Student: The target is GalS, an HTH-type transcriptional regulator from Ruminococcus gnavus, possibly just one domain of it.

Target sequence: MLIPIPVVLLDAYFETVPCNCVLINNVQGAYLAARHLIRSCKTQPGYLRSSYQISNFAERSSGFYKAIRASGMSSSRSIVHSLTPSMEGAYADMLEIIKNEEELASCYFADNDLIAVGAIKALKENGYRIPQDIGIVGFDNLPLGSVIEPALTTIHVPKQYMGEAAAQKLIDLLHTPGQPPTKTEVSTMLVKRGTV

Starting nanobody: QVQLQESGGGLVQAGGSLRLSCTYSGQTSRIIRMGWFRQAPGKERETVATISIRLGSTQYADAVKGRFTISRDNAKDTVYLEMNSLKPEDTAVYYCASRSLRTPLGEYSNWGQGTQVTVSS

Where is the site?

Tutor: It centers on the target's loops at Glu101 to Ser106 and Gly127 to Ile134, beside helical residues such as Lys99. Numbering runs sequentially along each chain, without an antibody scheme. Every structure here, and every gain, loss or tie, is a computed estimate rather than a measurement.

Student: What does threonine 103 to valine do in the nanobody's CDR3?

Tutor: The candidate ranks far worse than the start and has no reliable pose. Thr103 only grazes target Glu103, so the contacts don't explain why replacing its hydroxyl with a methyl costs so much.

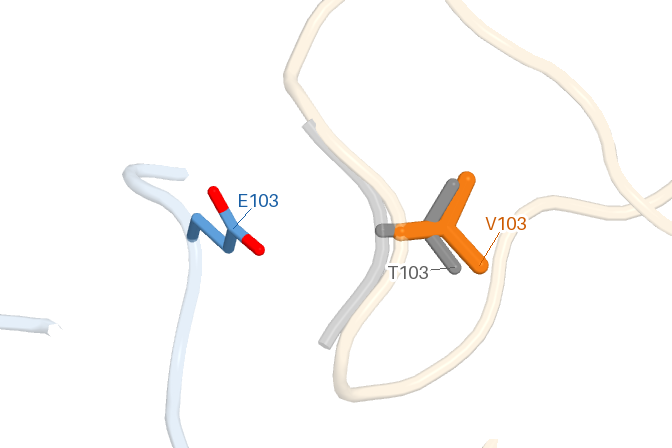
Threonine 103 to valine near target Glu103, with the old side chain gray, the new one orange and target residues blue. Only one of the repeated predictions is pictured each time, with dashes for its possible hydrogen bonds; a bond that most other predictions lack is treated as absent in the text.

Student: And leucine 101 to isoleucine, also in CDR3?

Tutor: It ranks better and becomes the best design so far. Ile101 still rests against target Leu104, Ser106 and Tyr128, but leaves Ile134. Binder Arg54 shifts its hydrogen bond from the target's Gly127 backbone to Tyr128. Branching nearer the backbone may help the loops settle.

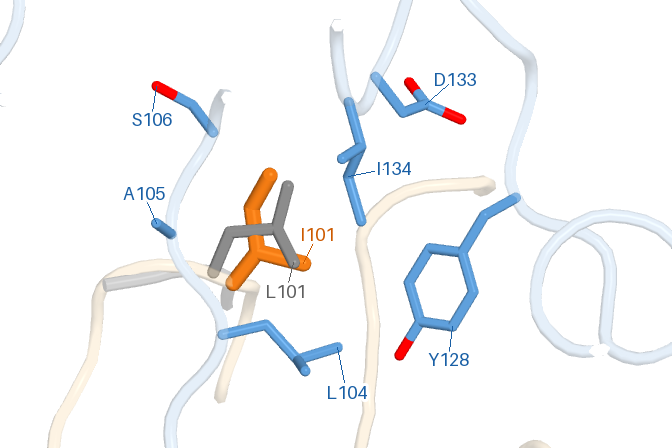
Leucine 101 to isoleucine among target Leu104, Ser106, Tyr128 and Ile134.

Student: What about leucine 105 to lysine in the same loop?

Tutor: That is a far poorer predicted binder. Lysine trades packing against target Glu101 for a hydrogen bond to the Asn100 backbone. Binder Ile101 gains a backbone bond to target Leu104, but binder Arg102 loses its own, and both lose some packing, which may outweigh the gains.

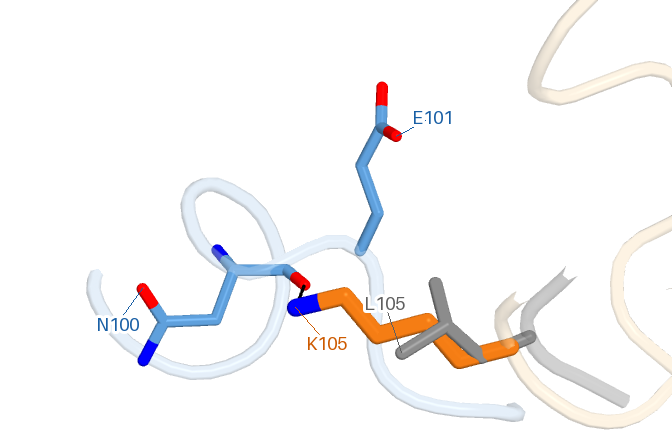
Leucine 105 to lysine beside target Asn100 and Glu101.

Student: How does arginine 30 to histidine fare in CDR1?

Tutor: It ranks far worse. Arginine forms a salt bridge with target Asp133 and bonds to the Gln132 backbone; the shorter, mostly neutral histidine only hydrogen-bonds to Asp133. Binder Ser29 also loses its bonds to target Arg129 and Asp133, so this edge may loosen.

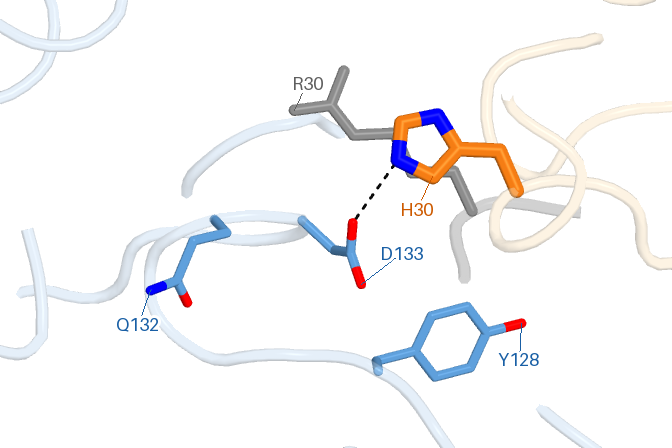
Arginine 30 to histidine near target Gln132 and Asp133.

Student: And isoleucine 32 to valine, further along CDR1?

Tutor: This candidate ranks far worse, with no dependable placement. Ile32 lies against target Glu101 and valine is one carbon smaller, but without a pose the cause is unclear.

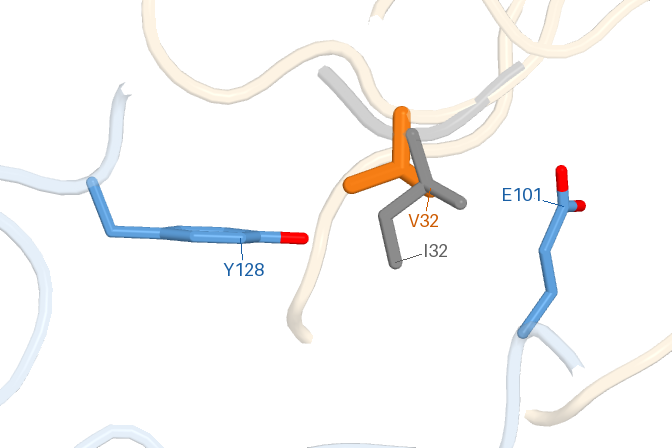
Isoleucine 32 to valine near target Glu101 and Tyr128.

Student: Suppose we combine leucine 55 to phenylalanine in CDR2 with arginine 102 to histidine and threonine 103 to isoleucine in CDR3?

Tutor: The result ranks worse. Phe55 extends leucine's contact with target Lys99 to Ile98. Arg102 lies along target Thr43, Ala105 and Ser106, whereas His102 bonds to the backbones of Leu104, Ala105 and Asp133 and touches Ser106 and Ile134. Ile103 remains peripheral. Binder Ser29 and Arg30 lose hydrogen bonds, a possible cost that no single substitution can be blamed for.

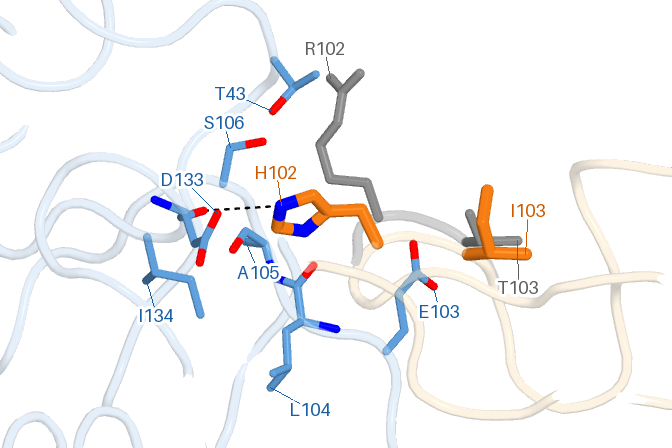
Arginine 102 to histidine and threonine 103 to isoleucine near target Glu103 to Ser106, Asp133 and Ile134.

Student: What about leucine 55 to phenylalanine, arginine 102 to phenylalanine and leucine 105 to lysine?

Tutor: Together they give a better predicted binder, now the best design so far. Phe55 again reaches target Ile98 and Lys99. Phe102 gives up arginine's Thr43 contact and backbone bond to cover target Leu104, Ala105, Ser106 and Ile134, a largely nonpolar patch suited to a ring. Lys105 bonds to the target's Asn100 backbone and now also forms a salt bridge with Glu102. Lysine alone ranks far worse, so its neighbors seem to matter, and the credit belongs to the set.

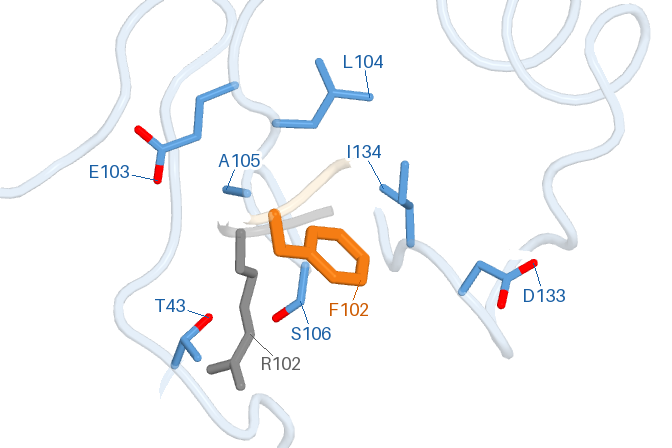
Arginine 102 to phenylalanine among target Leu104, Ala105, Ser106 and Ile134.

Student: On that design, what do threonine 28 to isoleucine in CDR1, isoleucine 32 to valine and threonine 103 to valine do?

Tutor: The ranking is about the same, so they aren't kept. Position 28 has no lasting contact either way, Val32 still meets target Glu101, and Val103 just brushes Glu103. Each valine previously left the pose uncertain, so this interface may be more forgiving.

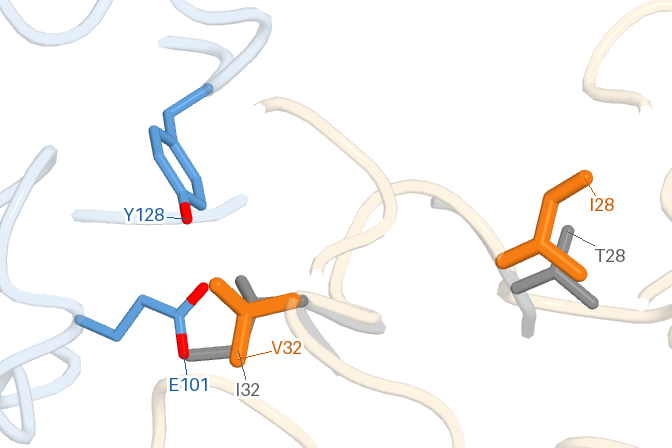
Isoleucine 32 to valine and threonine 28 to isoleucine, with target Glu101 and Tyr128.

Student: And arginine 33 to asparagine in CDR1?

Tutor: It is a poorer predicted binder. The salt bridge with target Glu101 becomes a neutral hydrogen bond. Binder Phe55 gains contact with that glutamate, but apparently cannot make up for the missing charge.

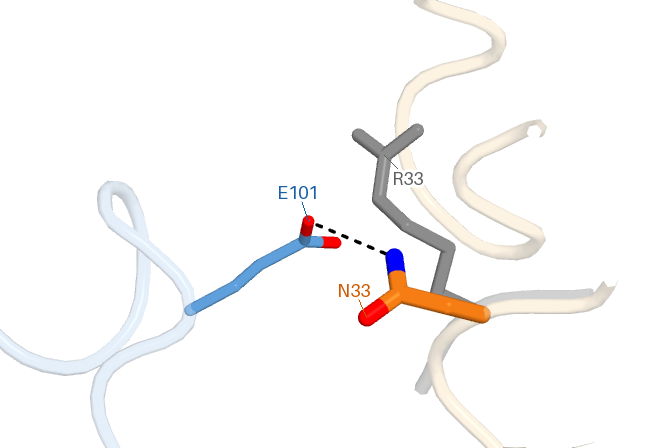
Arginine 33 to asparagine beside target Glu101.

Student: What if arginine 33 to asparagine comes with arginine 54 to tyrosine in CDR2 and phenylalanine 102 to tyrosine?

Tutor: That candidate ranks far worse. Asn33 again forfeits the salt bridge. Arg54 packs against and hydrogen-bonds with target Asn126 and Tyr128, while Tyr54 hardly reaches Asn126. Tyr102 bonds to the target's Asp133 backbone but leaves Leu104 and Ile134. The tyrosines probably deepen the loss, though their shares can't be separated.

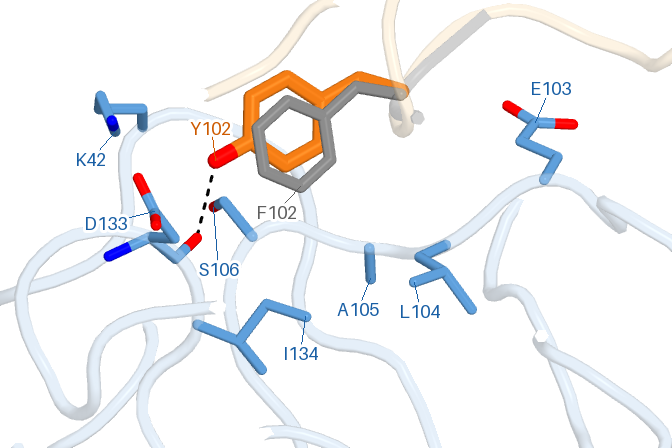
Phenylalanine 102 to tyrosine near target Leu104, Ala105, Ser106, Asp133 and Ile134.

Student: How does arginine 30 to histidine do in this background?

Tutor: It ranks about level, and arginine stays. Histidine replaces the salt bridge to target Asp133 with a hydrogen bond and packing, and drops the Gln132 bond. It also removes a positive charge near target Arg129, which may compensate. And unlike before, binder Ser29 has no hydrogen bonds to lose.

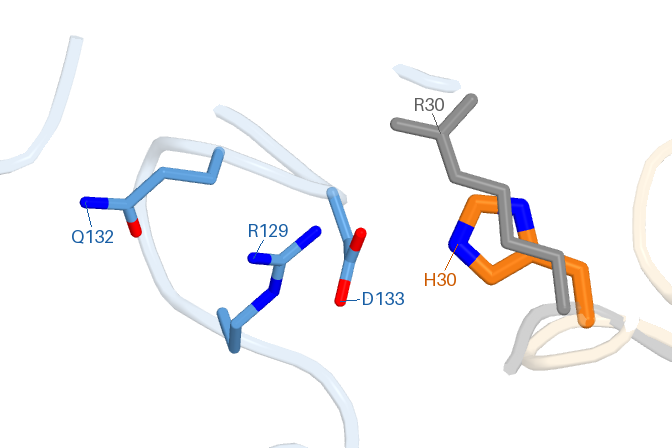
Arginine 30 to histidine near target Arg129, Gln132 and Asp133.

Student: And isoleucine 32 to valine by itself here?

Tutor: The ranking is essentially unchanged, so isoleucine remains. Valine keeps the packing against target Glu101, which binder Ile101 now touches too. The extra carbon seems dispensable in this setting.

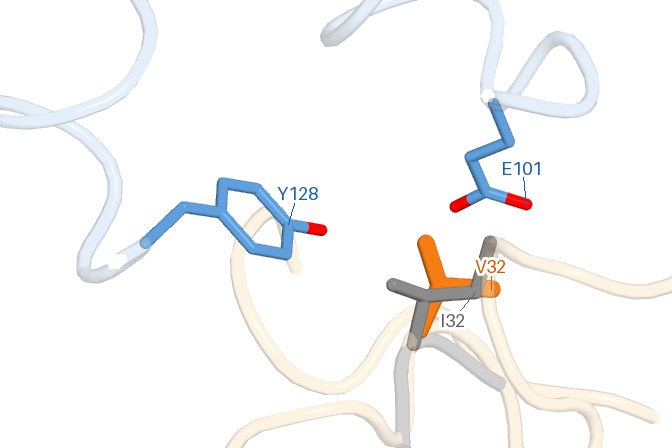
Isoleucine 32 to valine alongside target Glu101 and Tyr128.

Student: What happens with arginine 54 to isoleucine?

Tutor: It ranks worse, so Arg54 stays. Isoleucine still leans on target Tyr128, but cannot hydrogen-bond to it and loses Asn126 altogether. Binder Arg99 gains a salt bridge with target Glu101, apparently not enough. As the tyrosine variant also suggests, arginine's reach and polar tip seem useful.

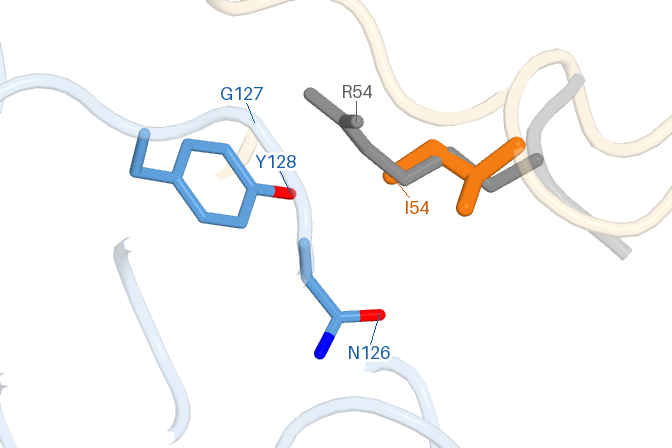
Arginine 54 to isoleucine near target Asn126, Gly127 and Tyr128.

Student: And isoleucine 101 to phenylalanine?

Tutor: It is a comparable predicted binder and isn't adopted. The ring keeps isoleucine's contacts with target Leu104 and Tyr128 and adds Asp133 and Ile134. However, binder Phe102 loses target Leu104, Ala105 and Ser106, so the neighboring rings may compete for space.

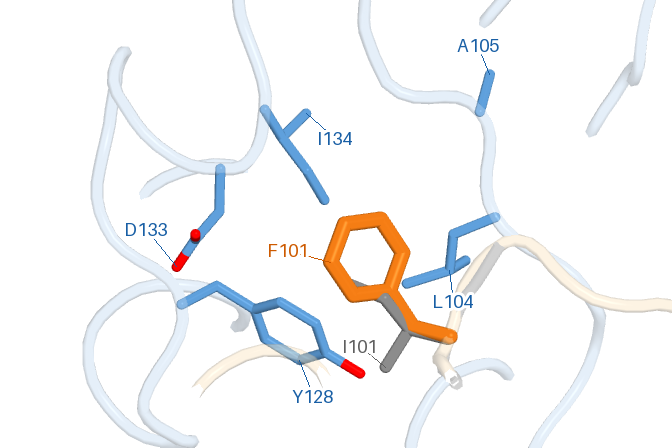
Isoleucine 101 to phenylalanine among target Leu104, Tyr128, Asp133 and Ile134.

Student: What about serine 29 to aspartate, arginine 30 to glycine and isoleucine 32 to tyrosine, all in CDR1?

Tutor: This is a far poorer predicted binder, with no trustworthy pose. Aspartate adds negative charge where serine skims target Asp133, glycine removes the salt bridge to that residue, and tyrosine adds bulk beside target Glu101. Any of these could contribute.

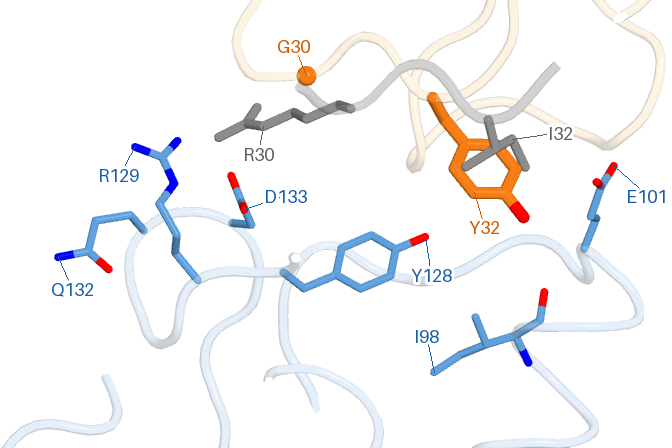
Isoleucine 32 to tyrosine and arginine 30 to glycine near target Glu101, Tyr128, Arg129, Gln132 and Asp133.

Student: Which design is best overall?

Tutor: The one carrying leucine 101 to isoleucine, leucine 55 to phenylalanine, arginine 102 to phenylalanine and leucine 105 to lysine. It ranks far better than the start, and its interface is predicted with confidence.

Final sequence: QVQLQESGGGLVQAGGSLRLSCTYSGQTSRIIRMGWFRQAPGKERETVATISIRFGSTQYADAVKGRFTISRDNAKDTVYLEMNSLKPEDTAVYYCASRSIFTPKGEYSNWGQGTQVTVSS

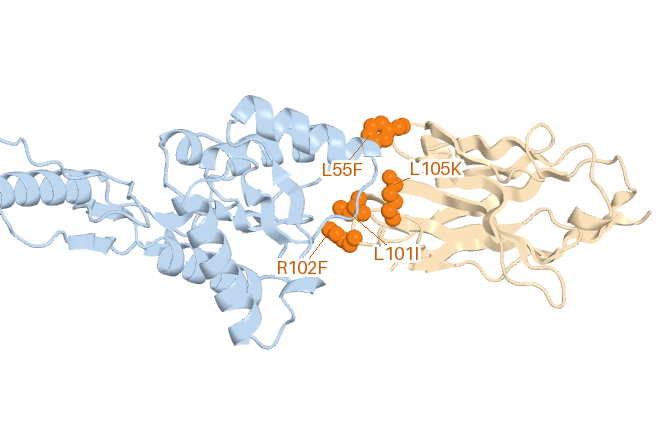
The final complex, with the target pale blue, the binder pale orange and side chains that differ from the start as orange spheres.

Student: So what does this target want from a binder?

Tutor: The predictions favor nonpolar packing bordered by positive and polar groups. Binder Ile101 and Phe102 cover the patch around target Leu104, Tyr128 and Ile134. Binder Arg33 pairs with target Glu101, supported by Ser52, Arg99 and an aliphatic residue at 32, while Arg54 bonds to target Asn126 and Tyr128. Binder Phe55 against target Ile98 and Lys105 beside target Glu102 are favored as a set with Phe102. Position 30 needs a partner for target Asp133, whether arginine or, in this setting, histidine.

The predictions discourage removing the charge at binder 33, losing the hydrogen bonds at 54, introducing Lys105 alone or remodeling CDR1 heavily. Even conservative substitutions at 32 and 103 appear to depend on the rest of the interface.